Engineer: The target is an outer membrane beta-barrel protein from Alcanivoracaceae: MNKKTLISLLALGLTGPAWATEGHSQMGGFFGLKAGQMMVDAVDDGIGMDFDDSTNIGFYTGYVGESGLGFEIEYTQPTSKAGTGVPSVDYELTTIAAYGTFRSDGNVYLKGKAGLLREEVKVSGPGGSFSDRDSGLSVGAGLGFMLGRSRLEVEFTIIESDVNYLSVGFIF

The starting nanobody, numbered sequentially along its chain, is: QVQLVESGGGLVQPRGSLRLSCAASGFTLKDYFMSWYRQAPGKEREMVSTIASNDGSTNYSDSVKGRFTISRDNAKNTVYLHMNSLKPEDTAVYYCNAFKLGYNPWGQGTQVTVSS

Predicted complex (target, then binder):
Amino acid sequence: MNKKTLISLLALGLTGPAWATEGHSQMGGFFGLKAGQMMVDAVDDGIGMDFDDSTNIGFYTGYVGESGLGFEIEYTQPTSKAGTGVPSVDYELTTIAAYGTFRSDGNVYLKGKAGLLREEVKVSGPGGSFSDRDSGLSVGAGLGFMLGRSRLEVEFTIIESDVNYLSVGFIF
Amino acid sequence: QVQLVESGGGLVQPRGSLRLSCAASGFTLKDYFMSWYRQAPGKEREMVSTIASNDGSTNYSDSVKGRFTISRDNAKNTVYLHMNSLKPEDTAVYYCNAFKLGYNPWGQGTQVTVSS
Repeated sequence: MNKKTLISLLALGLTGPAWATEGHSQMGGFFGLKAGQMMVDAVDDGIGMDFDDSTNIGFYTGYVGESGLGFEIEYTQPTSKAGTGVPSVDYELTTIAAYGTFRSDGNVYLKGKAGLLREEVKVSGPGGSFSDRDSGLSVGAGLGFMLGRSRLEVEFTIIESDVNYLSVGFIF
Repeated sequence: QVQLVESGGGLVQPRGSLRLSCAASGFTLKDYFMSWYRQAPGKEREMVSTIASNDGSTNYSDSVKGRFTISRDNAKNTVYLHMNSLKPEDTAVYYCNAFKLGYNPWGQGTQVTVSS
């Protein structure tokens, strides 16, 4: 499985009048909640590949430094089981990740992230359930919006080569 | 092209044994969660047995626990279902399934008939 790394092509920072003052408007520790859809991009080889999207909610917390560079830890869990294309067989996708991040400055800003993600897939059916686990590189990008002391972030994250997460995060 | 091909089905007497095989081509079977399912006439498809991709742990439905054994031979890229102490209730089409997030191929099935 090959991973393509060219998602972080451009993070153009909007450097407002304060770019020379050492402070980044998002600077500091933060805690946020996020929700979104895990979108599974199934390989079409003519055998039923009808994975449902999974609605995942979670939190993320981290730190933004003076330069806009930072880090964050993210955890997501599904709100319900999602279908696999097999009758009566469902899946639940849980993720935990650690990312290095960049956020440009400004009331509207760009966000980029790259790091390591661990996923756990629980499969449930009439004969029982079990879990499978995998880890790998994950990258994402998005837009952020300052709302006074809070922030809203819309992100697209490649969880793995076949799974993407489109999310909205709210940072208090 | 990814393919799963089941074989080994047939007609068997009660309390008999069969071994089903599921050969994978176009992908490496060890990287997938592998399962056997069955569908009896007029019933929904149900999971019979599973074997995990990561540690090879196995699971069985209550109706087959203690009688069926799933195993995997990574060198032959094949998963097996060893069925012992067969009952008429085990009569069904047996399907092999591979699961990885983003990919969930099925085999075409093999018929198992346990005479009454």

All structures and binding outcomes here are computed rather than measured.

Take L to F at position 101 in CDR3, where leucine contacts the target's V40, F51, Y91, L93 and V163. Would this design bind less well than the starting one, our reference?

Analyst: No, it is predicted to bind about as well, so the reference stays. Phenylalanine keeps those contacts and adds target V121 and E160. Leucine may already cover this largely hydrophobic patch adequately.

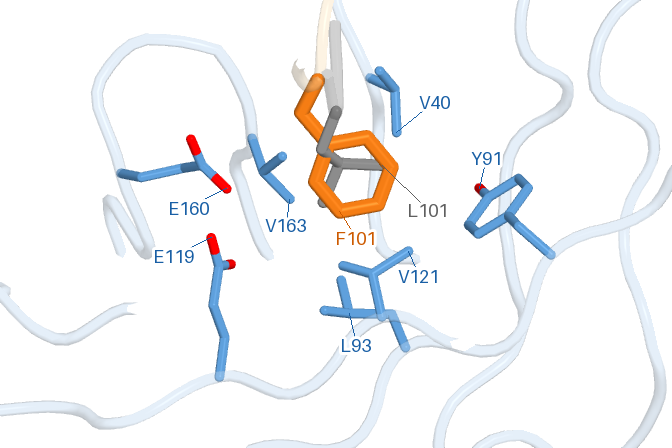
L to F at position 101 near target Y91, L93 and V163, with the old side chain gray, the new one orange and the target blue. Throughout, dashed lines are the polar contacts of just the one model drawn; the text counts only contacts that most of the models share.

Engineer: Should I prioritize A to G at position 52 with G to D at 102? In CDR2, A52 has no steady contact, while G102 in CDR3 shares a backbone hydrogen bond with target V43.

Analyst: No particular reason; predicted binding is unchanged, and neither is kept. G52 also lacks steady contact. D102 loses the bond and sits near the like-charged target D162, so the contacts don't explain why the pair is tolerated.

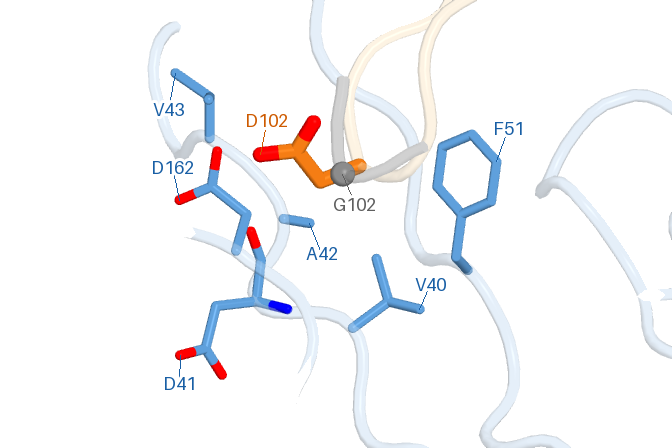
G to D at position 102, with target V43 and D162.

Engineer: How does F to L at position 33 look for binding? This CDR1 phenylalanine rests against target F130.

Analyst: Promising: predicted binding improves, making this the reference. Leucine still meets F130 and also reaches target D132, while binder N54 gains a hydrogen bond to the backbone of target R133. The smaller side chain may let the binder settle better against this strand.

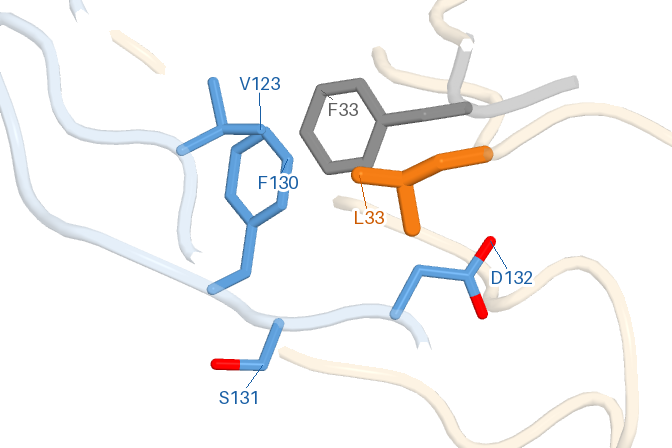
F to L at position 33, with target F130 and D132.

Engineer: Would you expect L to P at position 101 with N to F at 104 to help engagement? In CDR3, L101 now contacts target Y91, L93, V121 and V163, and N104 meets target M49 and F51.

Analyst: Yes, it should help greatly, and this becomes the reference. P101 retains only V121, while F104 spreads across target F51, T84, V86 and V89. The ring plausibly suits that mostly nonpolar surface better than an amide, and proline may stiffen the loop, but their contributions aren't separated.

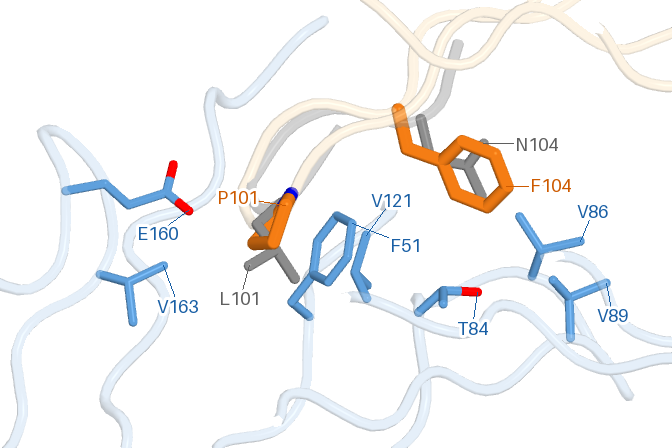
L to P at position 101 and N to F at 104, with target F51, V86, V89 and V121.

Engineer: Does P to L at position 105 hurt binding? This CDR3 proline only grazes target D45.

Analyst: Yes, it is predicted to hurt, so we keep proline. Leucine reaches target I47, but binder G102 loses its backbone bond to target V43. Proline may matter more for shaping the loop than for contact.

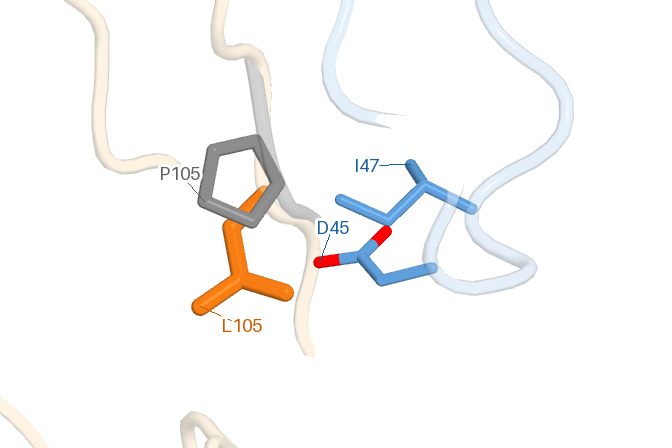
P to L at position 105, with target D45 and I47.

Engineer: In CDR2, S53 hydrogen-bonds to target D132, including a backbone bond. Would S to H at position 53 bind less well than the reference?

Analyst: Yes, less well by prediction, and it is dropped. Histidine keeps those bonds and leans on target D132 and D134. Despite some gains elsewhere, binder N54 loses its bond to target R133, and binder P101 leaves target V121. The bulkier ring may shift the binder's seating.

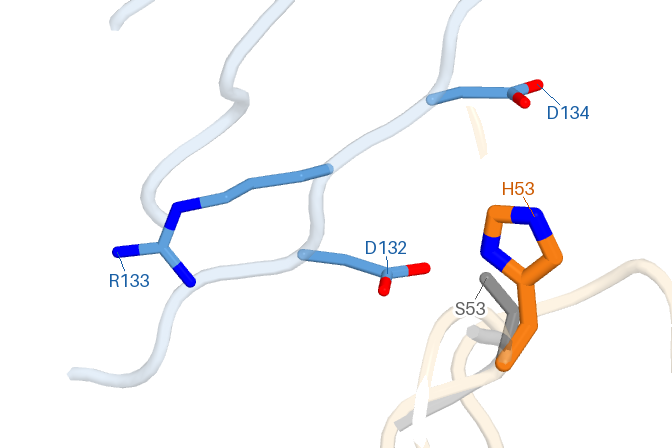
S to H at position 53, with target D132, R133 and D134.

Engineer: Should I prioritize T to Y at position 50 with G to A at 102? T50 in CDR2 contacts target F130, and G102 has its backbone bond to target V43.

Analyst: No, deprioritize it; predicted binding falls sharply. No reliable arrangement of the complex emerges, so there are no contacts to read. Tyrosine might crowd F130, but either mutation could be responsible.

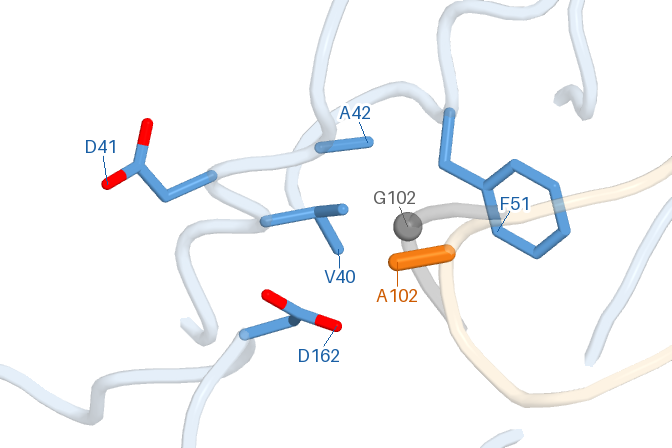
G to A at position 102, with target V40, A42 and D162.

Engineer: How does N to G at position 54 look? This CDR2 asparagine hydrogen-bonds to the backbone of target R133.

Analyst: Unremarkable, with predicted binding unchanged, so the reference stays. Glycine loses the bond and merely brushes target D132, suggesting that the bond is dispensable.

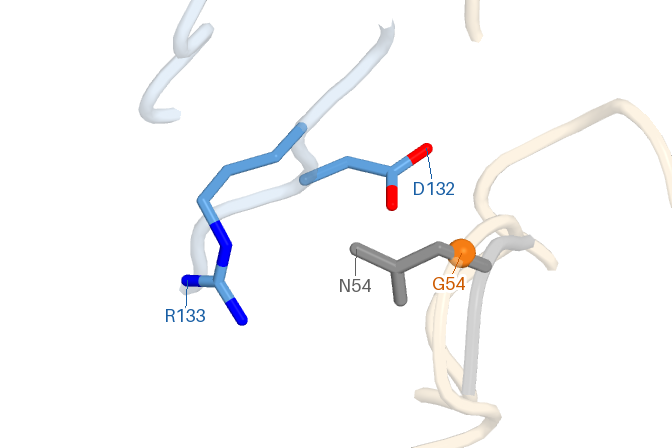
N to G at position 54, with target D132 and R133.

Engineer: Would you expect L to V at position 29, Y to W at 32, A to S at 52 and Y to R at 103 to help together? In CDR1, L29 has no steady contact and Y32 skims target D132. A52 skims target S131 and D132, and Y103 in CDR3 rests on target V43.

Analyst: Yes, they should help, and all four enter the reference. V29, W32 and S52 make much the same minimal contact as before. R103 forms a salt bridge with target D162, and binder P101 gains target E160, though binder G102 loses its backbone bond. Charge pairing is a plausible reason, but it isn't isolated.

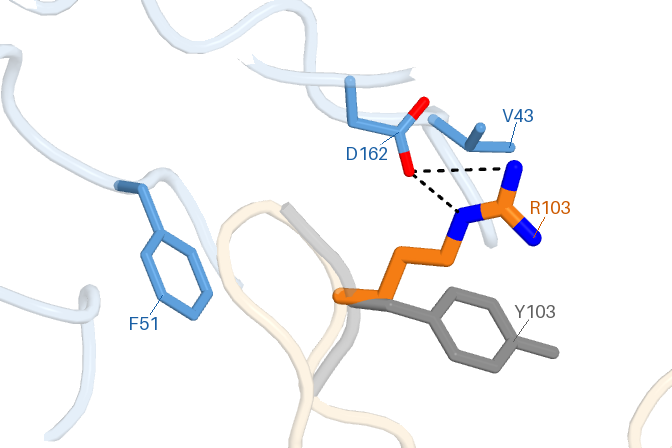
Y to R at position 103, with target V43 and D162.

Engineer: Does combining S to I at position 52, F to E at 99, P to V at 101 and G to N at 102 hurt binding? S52 lightly touches target S131 and D132. In CDR3, F99 contacts target F51, V121 and V123, P101 meets target E160, and G102 grazes target V40, A42 and F51.

Analyst: Yes, it is predicted to hurt badly, and none is kept. The binder's placement becomes uncertain. Putting glutamate against a hydrophobic patch could be costly, though it is only one suspect.

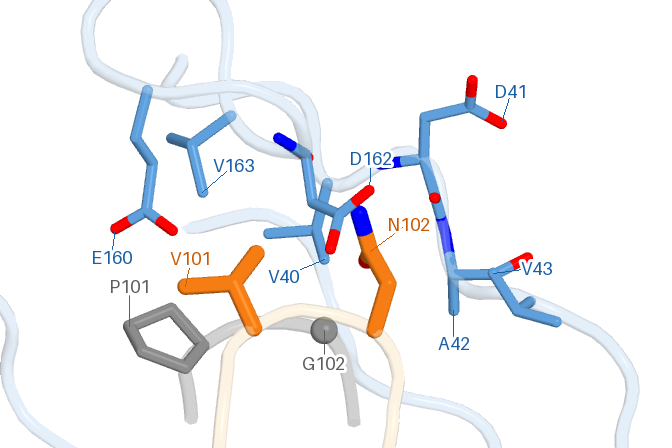
P to V at position 101 and G to N at 102, laid onto the reference pose near target V40, E160 and D162.

Engineer: Would F to I at position 99 with G to P at 102, replacing those same contacts, bind less well than the reference?

Analyst: Yes, far less well by prediction, with no dependable binding geometry, so both are dropped. Isoleucine may not fill the ring's place, or proline, which restricts the backbone and cannot donate a hydrogen bond, may distort CDR3.

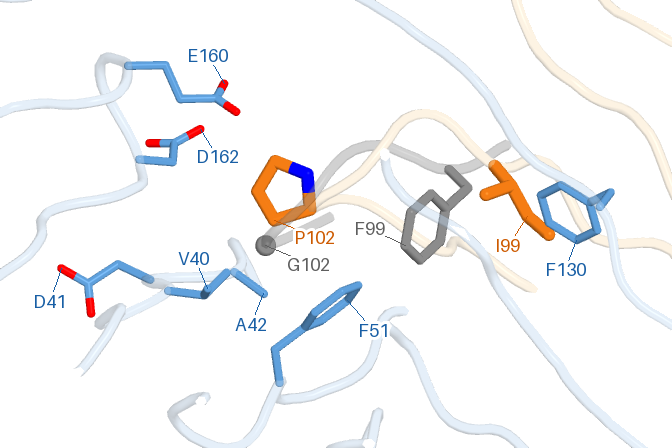
F to I at position 99 and G to P at 102, with target A42, F51 and F130.

Engineer: Should I prioritize S to A at position 52 with R to P at 103? S52 brushes target S131 and D132, and R103 pairs with target D162.

Analyst: No, deprioritize it; predicted binding drops steeply. A52 skims S131, and P103 only grazes target V43, D44, I47 and M49. The salt bridge goes, as do the binder framework's contacts with target P126 and G127. Earlier references tolerated alanine at 52, so proline is the likelier cause.

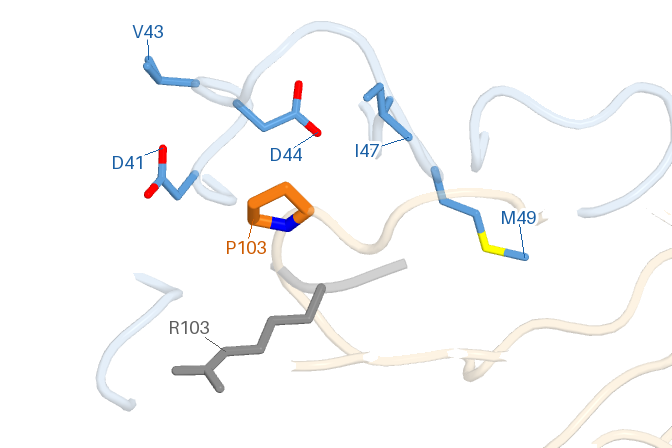
R to P at position 103, with the old binder laid onto the new pose near target V43, D44, I47 and M49.

Engineer: How does S to A at position 52 look with F to N at 104? Alongside S52's light contacts, F104 covers target M49, F51, T84, V86 and V89.

Analyst: Poor; predicted binding deteriorates greatly, and the reference stays. A52 brushes target D132, while N104 holds only M49 and F51. With little changing at 52, the lost aromatic coverage probably explains the fall.

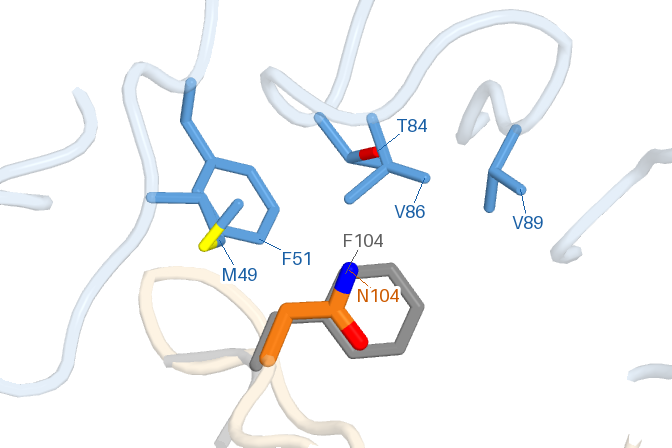
F to N at position 104, with target M49, F51, T84, V86 and V89.

Engineer: Would you expect L to N at position 33, S to R at 52, N to V at 59 and R to K at 103 to help? L33 meets target D132, S52 skims target S131 and D132, N59 in CDR2 contacts target F130, and R103 pairs with target D162.

Analyst: No, they should hinder engagement severely, so none is kept. N33 hydrogen-bonds to D132, R52 bonds to the S131 backbone, and K103 preserves the salt bridge. However, V59 hardly reaches F130, binder M47 loses target V123 and F130, and binder S53 loses its backbone bond to D132. The new polar bonds apparently cannot offset the disturbed packing.

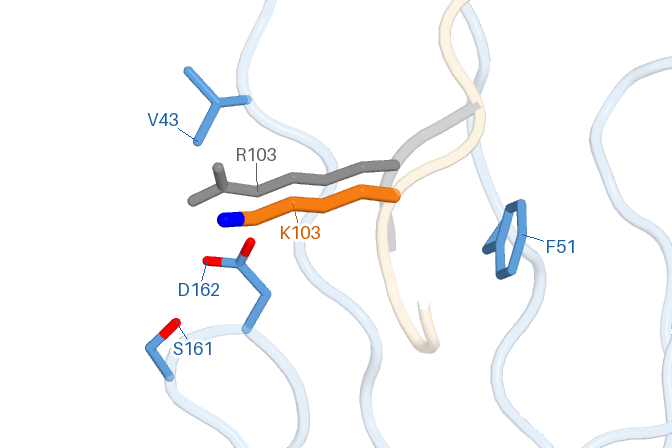
R to K at position 103, with target V43 and D162.

Engineer: Does combining L to H at position 33, F to G at 99, G to D at 102 and R to Y at 103 hurt? On the target, L33 meets D132, F99 covers F51, V121 and V123, G102 grazes V40, A42 and F51, and R103 pairs with D162.

Analyst: Yes, it is predicted to hurt greatly, yielding no credible complex, and is dropped. Removing both a hydrophobic ring and a positive charge may be too much, though blame can't be divided.

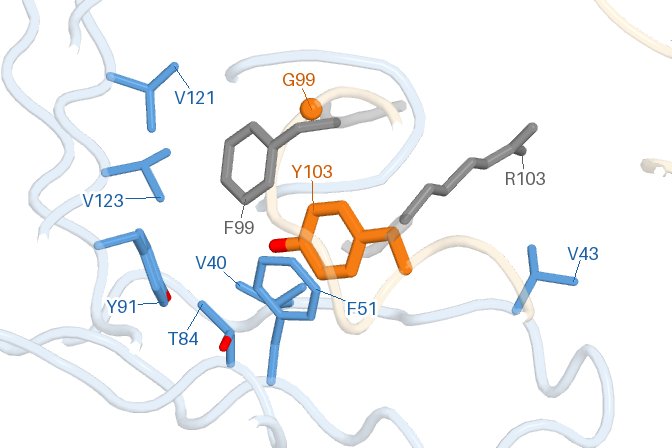
F to G at position 99 and R to Y at 103, laid onto the reference pose near target V43, F51, V121 and V123.

Engineer: Would N to T at position 59, F to W at 99, G to W at 102 and F to S at 104 bind less well? On the target, N59 meets F130, F99 and F104 cover the hydrophobic surface around F51, and G102 just brushes it.

Analyst: Yes, far less well by prediction, and the reference stays. The complex is too uncertain to assign contacts. Two tryptophans might crowd CDR3, while serine would offer little nonpolar surface.

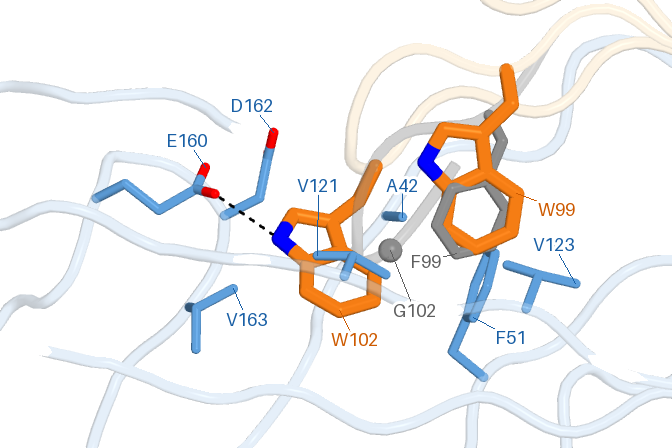
F to W at position 99 and G to W at 102, with target F51, V121, V123 and D162.

Engineer: Should I prioritize W to Y at position 32, P to L at 101, R to Y at 103 and F to N at 104? On the target, W32 skims D132, P101 meets E160, R103 pairs with D162, and F104 spans M49, F51, T84, V86 and V89.

Analyst: No, deprioritize these reversions; predicted binding falls a long way. Y32 has no steady contact, L101 regains its broad hydrophobic patch, and Y103 hydrogen-bonds to target D45, but N104 keeps only F51. The recovered contacts seem unable to replace the ring and the salt bridge.

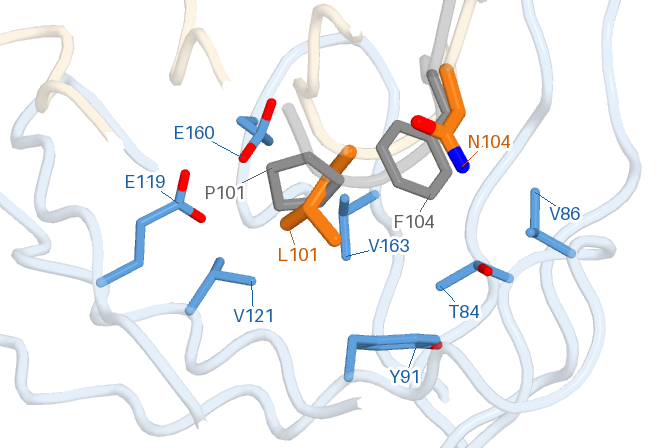
P to L at position 101 and F to N at 104, with target T84, V86, Y91 and V121.

Engineer: How does T to S at position 50 look? The threonine rests against target F130.

Analyst: Promising: predicted binding improves, and it becomes the reference. Serine keeps that contact, and binder S35 joins it on F130. Binder M47 gains target G125 and binder W32 gains target I47, though binder S61 loses target G127. Removing a methyl group may allow a snugger fit.

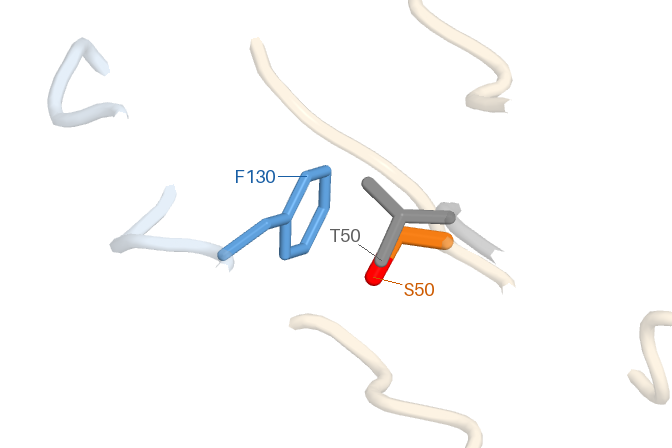
T to S at position 50, with target F130.

Engineer: Which design is best overall, and what does this target want?

Analyst: That last reference, predicted to bind far better than the start: QVQLVESGGGLVQPRGSLRLSCAASGFTVKDWLMSWYRQAPGKEREMVSSISSNDGSTNYSDSVKGRFTISRDNAKNTVYLHMNSLKPEDTAVYYCNAFKPGRFPWGQGTQVTVSS

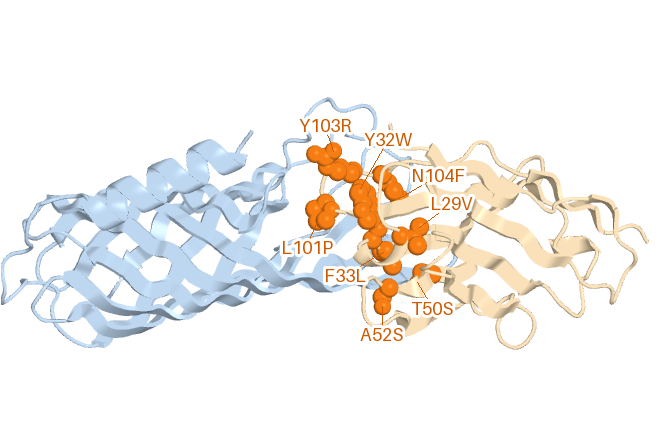
The final complex, with the target pale blue, the binder pale orange and side chains that differ from the start as orange spheres.

The predictions favor hydrophobic rings in CDR3: F104 across target M49, F51, T84, V86 and V89, and F99 against target F51, V121 and V123. Every design replacing either fares much worse, although always with other mutations present. Between them, the best design has P101, G102 and a positive R103, which pairs with target D45 and D162.

Along the target's V123 to D132 hairpin, the predictions favor binder M47 lying across the strands and modest side chains nearby: leucine at 33, serine at 50 and a hydrogen-bonding serine at 53.

They argue against histidine at 53, replacing P105 with leucine, and combinations that put proline at 102 or 103 or a polar residue at 104. Extra contacts alone, as with phenylalanine at 101, do not guarantee better predicted binding.